# Shaping a minibinder against an ESAT-6-like protein

Our target was an ESAT-6-like protein from Bacilli: MAGAISLTPEELRSQASVYTTAASSIEAEIQKVSSTNDAIASTWQGQAFNAYLEQFEQLRANVKQMEELLVSVNQQLIAYANTVEERDVADKASFGF

We started from this 68-residue minibinder: SIAAFAFLFHLGAATQVLLNADSDEENRKEAKIMIRLLRKLIKENPDDEIIVSEGQFMIDQLKKKLAQ

The predicted pose of the binder on its target:
């Protein structure tokens, strides 16, 4: 938030959804490759196919780590939005009464 | 698409394995299968300059290996 106009809880939650949408999109793409691998495994076998699968599994592990980071950013933005919203409610209650 | 590029990228690893391997019957069979997969990928993504150029490069390398 340094150097930016303060975001509302609604704006923070909207930005948070970008990260889970991105994680879902990446997962969908990697699942297409995984499905392709399953389909071709019935007809393609050998040391080159094994190397193909080993590299894909490394990519999938790295993609999973990226998806977890995106979900973590989403969770942090939601928590901050809740904190800001709770402060605003408390301030209005004190002021109005 | 990201899925098509990922498939191409991993076929690159498999290509390198076959280029470094002996030209026995099993490895030659894999090379022919890979050429077929690469041709299909190019046909399905004709507007993707990276897939077309890198896919064709891999095909050419595999053909050279098969000619040895």

The site covered two helical stretches of the target, E29 to T43 and Q47 to L59, and the loop of W44, Q45 and G46 between them. The binder's first helix lay along the target's helices, while its second met the region around the loop.

All the structures and binding outcomes here came from building and scoring computer models, and none was measured. Each variant was made from the best design so far and compared with it.

## A to I at position 6

We began with A to I at position 6, and the modelled interaction got stronger. Alanine had only grazed the target's V33 and L59, whereas isoleucine settled against V33 and F56. The larger side chain probably filled this hydrophobic patch better. Although the binder's H10 lost its hydrogen bond to the target's Q55, the change was carried forward.

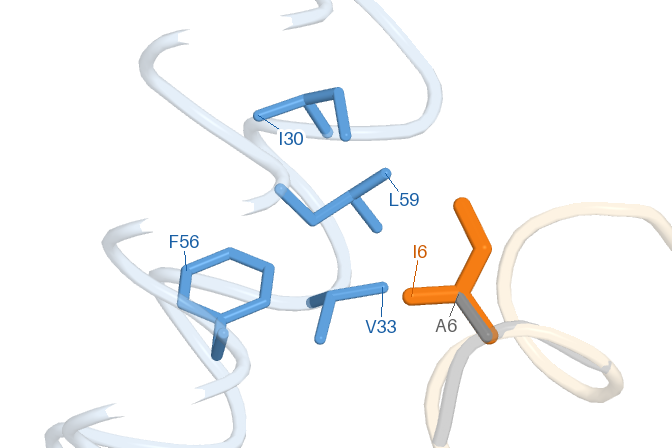
A to I at position 6, with the old side chain gray, the new one orange, and the target's I30, V33, F56 and L59 blue. In every panel, a dashed line is a polar contact in that particular model; the description keeps to bonds found in a majority of the models.

## A to V at position 13

A to V at position 13 scored above the best design so far. Alanine had scarcely reached the target's Q55, while valine rested against both Q55 and A51. Its extra methyl groups plausibly closed a small gap, and V13 was kept.

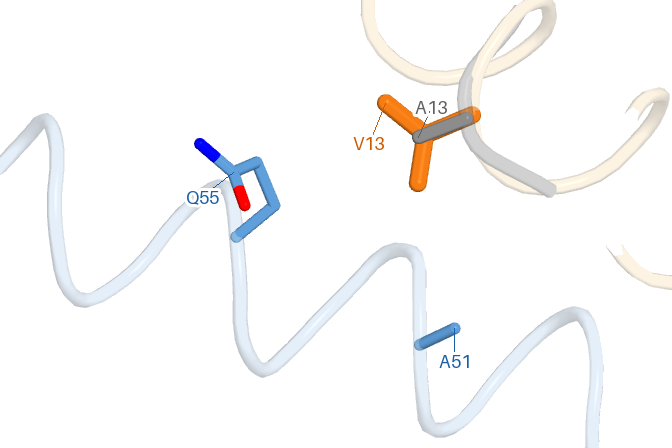
A to V at position 13, beside the target's A51 and Q55.

## I to A at position 6, H to V at position 10

With I to A at position 6 and H to V at position 10, the design was predicted to bind far worse. I6 had contacted the target's V33 and F56, and H10 its Y52, Q55 and F56, but this variant could not be placed reliably. Undoing the earlier gain probably contributed, though valine's share could not be separated. Neither change stayed.

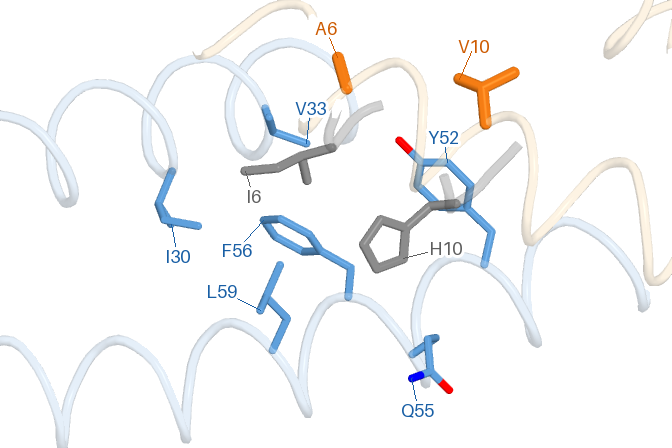
I to A at position 6 and H to V at position 10, laid onto the earlier pose near the target's V33, Y52, Q55 and F56.

## I to M at position 6, A to L at position 14

Next came I to M at position 6 with A to L at position 14, which scored far below the best design so far. No dependable binding arrangement emerged, and the pair was dropped. A14 had sat against the target's W44 and A48, where leucine may have lacked room. Equally, flexible methionine may have fitted the target's V33 and F56 poorly.

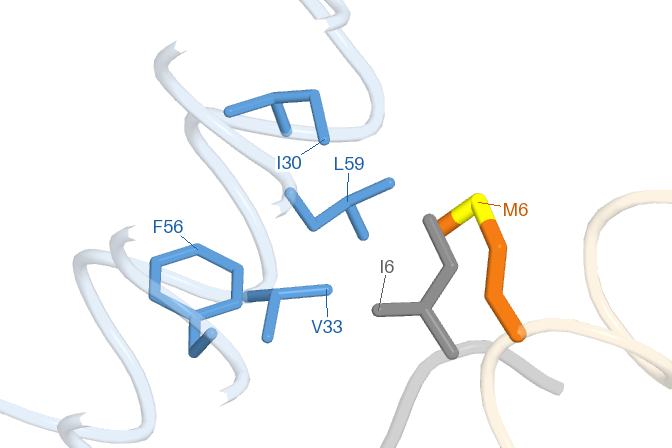
I to M at position 6, laid onto the earlier pose among the target's I30, V33, F56 and L59.

## E to D at position 30

E to D at position 30 made the modelled interaction far weaker. Glutamate had lain along the target's loop, hydrogen bonding to W44 and to the backbone of Q47, A48 and F49. With aspartate, the binder's placement became uncertain.

Why might one methylene group matter so much? The first turn of a helix exposes backbone NH groups that suit a carboxylate, and the shorter side chain probably could not reach them. E30 stayed.

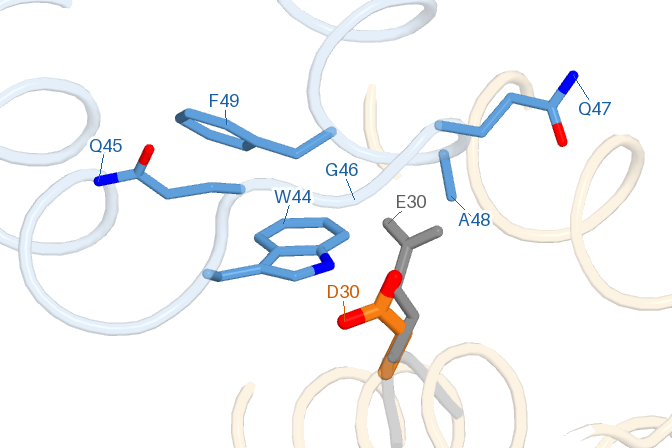
E to D at position 30, beside the target's W44 through F49.

## A to G at position 3

After A to G at position 3, the design was predicted to bind worse. The backbone hydrogen bond to the target's E29 survived, but alanine's packing against E29 and K32 disappeared. Losing that methyl group was the likely cost, so alanine was retained.

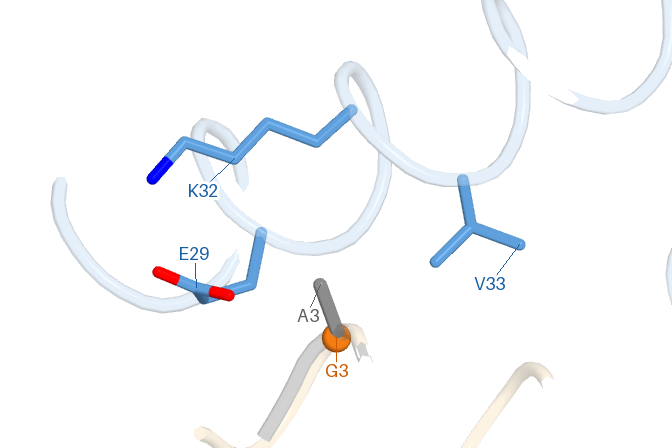
A to G at position 3, near the target's E29, K32 and V33.

## A to L at position 14, E to D at position 30

Combining A to L at position 14 with E to D at position 30 scored far below the best design so far. Both original residues had touched the target's W44 and A48, and the variant had no trustworthy placement. Aspartate alone had already caused a large drop, so this discarded pair told us little about leucine.

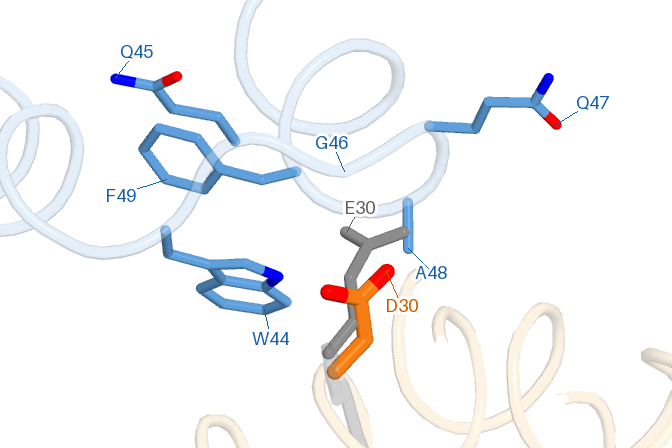
E to D at position 30, with the target's W44, Q47, A48 and F49.

## I to Y at position 2

I to Y at position 2 left the modelled interaction essentially unchanged. Either side chain leaned on the target's E29, and the ring found no additional partner. This end of the interface seemed tolerant, and isoleucine remained.

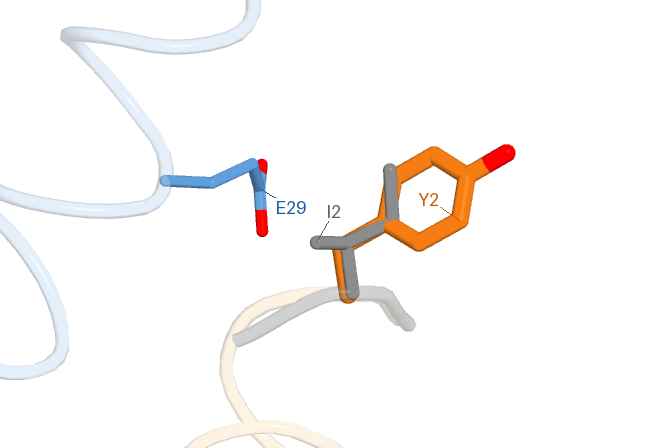
I to Y at position 2, next to the target's E29.

## M to H at position 34

The variant with M to H at position 34 was predicted to bind far worse. Histidine still touched the target's W44, as methionine had. Elsewhere, the binder's E30 lost contact with the target's Q45, and its H10 gained a hydrogen bond to the target's F56 backbone.

Those shifts hardly explained so large a drop. Perhaps a rigid, polar ring suited tryptophan less well than pliable, hydrophobic methionine, which stayed.

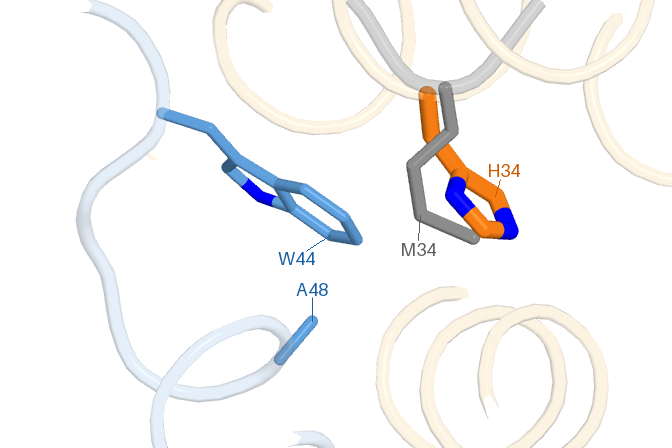
M to H at position 34, beside the target's W44 and A48.

## A to N at position 3

With A to N at position 3, the modelled interaction got far weaker. Alanine had fitted against the target's E29 and K32, but this variant's position was too uncertain for us to read its contacts. Asparagine may have been too bulky or polar for so close an approach, and it also favors helices less. A3 was kept.

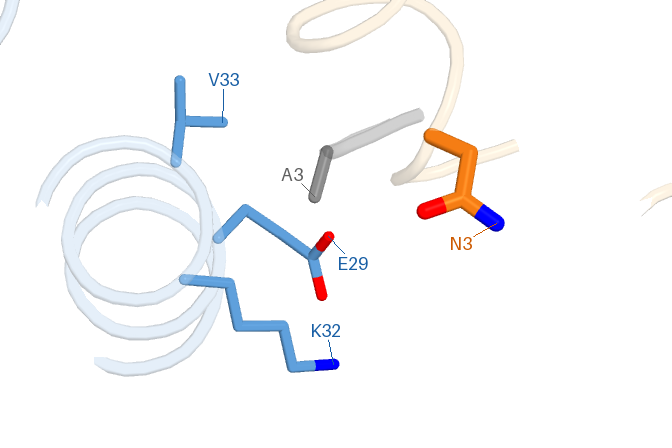
A to N at position 3, laid onto the earlier pose by the target's E29, K32 and V33.

## F to Y at position 9, H to G at position 10

F to Y at position 9, together with H to G at position 10, scored above the best design so far. F9 had by then no consistent target contact, whereas tyrosine lay against the target's Q55. Histidine had contacted the target's Y52, Q55 and F56, while glycine only brushed Y52 and Q55. The binder's L11 and V13 also lost contact with the target's Y52 and A51, respectively.

So the contacts did not readily explain the gain. Tyrosine may have helped, or removing histidine may have relieved crowding, but neither change was tested alone. Both were carried forward.

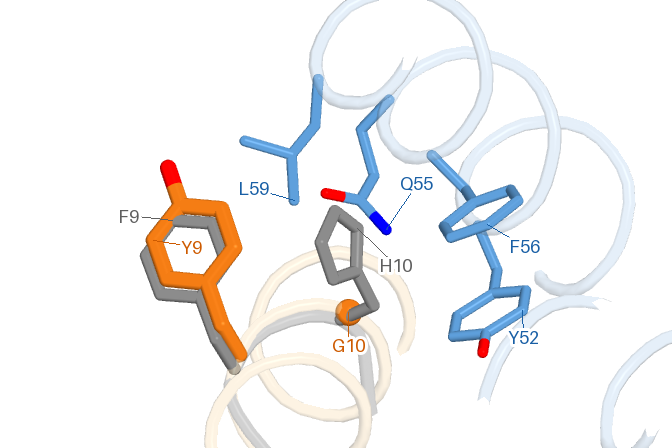
F to Y at position 9 and H to G at position 10, with the target's Y52, Q55, F56 and L59.

## E to I at position 30

E to I at position 30 gave a design predicted to bind far worse, and it was set aside. No convincing bound arrangement was found. Isoleucine's hydrocarbon side chain cannot accept hydrogen bonds, so it presumably forfeited glutamate's hold on the target's W44 and nearby backbone.

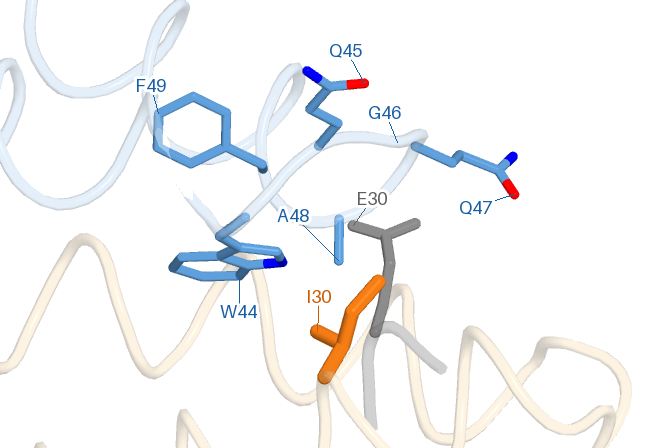
E to I at position 30, alongside the target's W44 through F49.

## N to Y at position 27, E to Q at position 30

Pairing N to Y at position 27 with E to Q at position 30 made the modelled interaction far weaker. N27 had hydrogen bonded to the target's Q47, but tyrosine found no lasting partner. Glutamine kept the bond to the target's W44 while losing glutamate's backbone bonds and packing. That suggested a role for the negative charge, although either change could have contributed. Neither was kept.

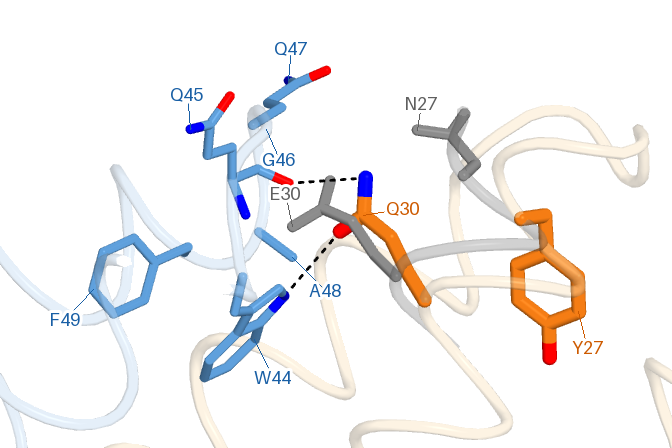
N to Y at position 27 and E to Q at position 30, near the target's W44 through F49.

## E to D at position 30, alongside Y9 and G10

E to D at position 30 returned, now in the binder carrying Y9 and G10, and scored far below the best design so far. This time we could read the contacts. Aspartate still touched and hydrogen bonded to the target's W44, but the backbone bonds to Q47, A48 and F49 were gone. Charge without reach appeared insufficient, and glutamate stayed.

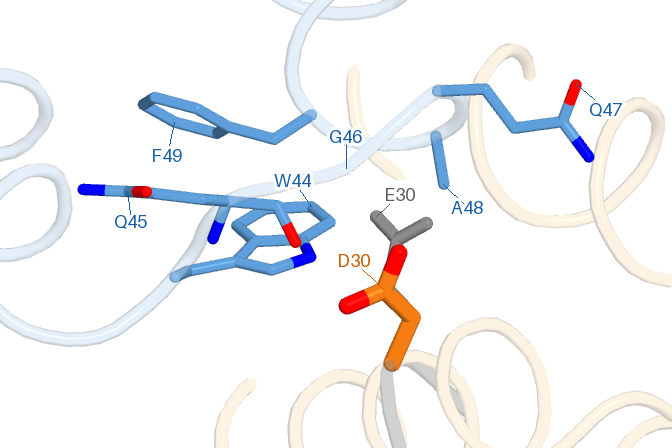
E to D at position 30, by the target's loop and Q47, A48 and F49.

## V to T at positions 13 and 17

V to T at both positions 13 and 17 scored about level with the best design so far. Position 13 kept its contact with the target's Q55, position 17 kept Q47 and A48, and both picked up the target's A51. Threonine's similar shape probably preserved the fit despite its hydroxyl group. The valines remained.

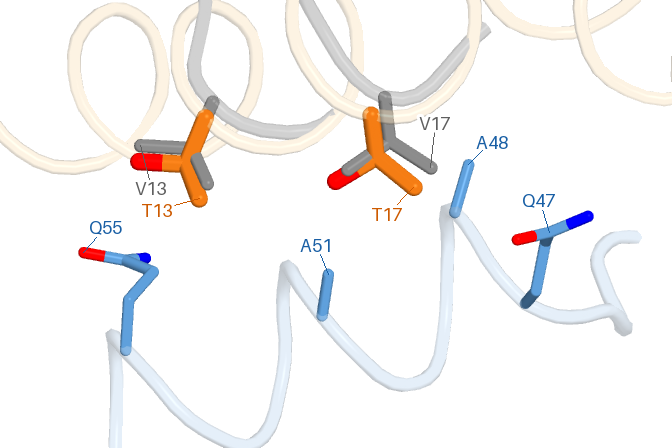
V to T at positions 13 and 17, with the target's Q47, A48, A51 and Q55.

## L to V at position 18

L to V at position 18 made little difference to predicted binding. Leucine had rested on the target's A48, which valine only skimmed. The binder's N27 lost its hydrogen bond to the target's Q47, while the binder's E26 gained one to that residue's backbone and met the target's G46. The binder's V13 also regained the target's A51. These shifts may have cancelled out, and L18 stayed.

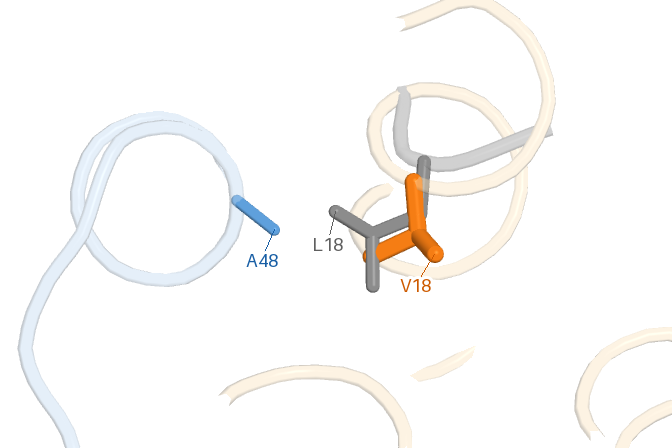
L to V at position 18, next to the target's A48.

## A to V at position 14, N to D at position 27

With A to V at position 14 and N to D at position 27, the design was predicted to bind far worse. It could not be positioned with any certainty and was dropped. Valine may have crowded the target's W44 and A48, where alanine had fitted. Alternatively, aspartate may have disturbed the bond to the target's Q47 or repelled the binder's own E30.

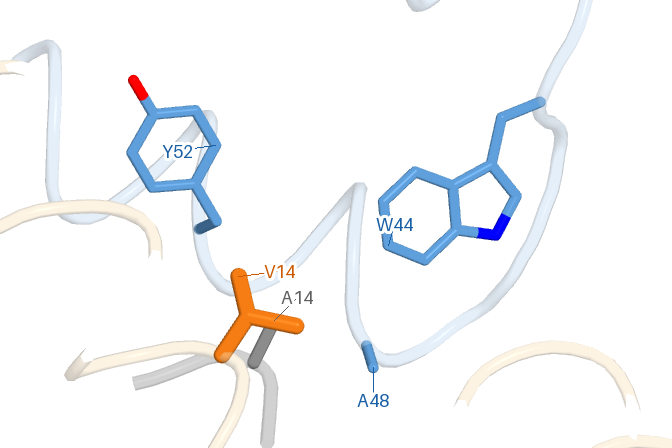
A to V at position 14, among the target's W44, A48 and Y52.

## The resulting design

The best design overall carried A to I at position 6, F to Y at position 9, H to G at position 10 and A to V at position 13. It scored far above the start, and its interface was predicted with confidence.

Its sequence was: SIAAFIFLYGLGVATQVLLNADSDEENRKEAKIMIRLLRKLIKENPDDEIIVSEGQFMIDQLKKKLAQ

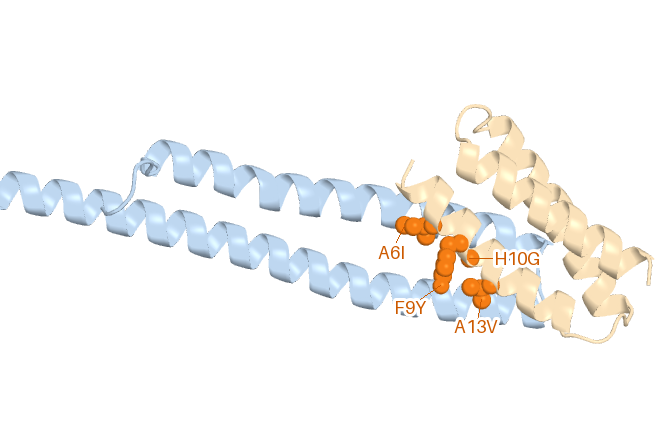
The whole final complex, with the target pale blue, the binder pale orange and side chains differing from the start as orange spheres.

## What this target wants from a binder

Most clearly, the predictions favored glutamate at binder position 30, apparently for the length and charge to engage both the target's W44 and the backbone from Q47 to F49. Every variant replacing it scored far lower. The binder's L11, I33, M34 and L37 gave that tryptophan hydrophobic surroundings, and histidine at position 34 was strongly disfavored.

Along the binder's first helix, the predictions favored hydrophobic side chains larger than alanine at positions 6 and 13: isoleucine against the target's V33, F56 and L59, and valine against its Q55. The binder's F7 lay against the target's T36, I40 and Y52, but was never varied. Y9 and G10 were favored as a pair.

Alanine was preferred to both glycine and asparagine at position 3. It also looked the safer choice at position 14, although larger residues there were only tried alongside other changes. Tyrosine at position 2, threonines at 13 and 17, and valine at 18 were tolerated without predicted gain.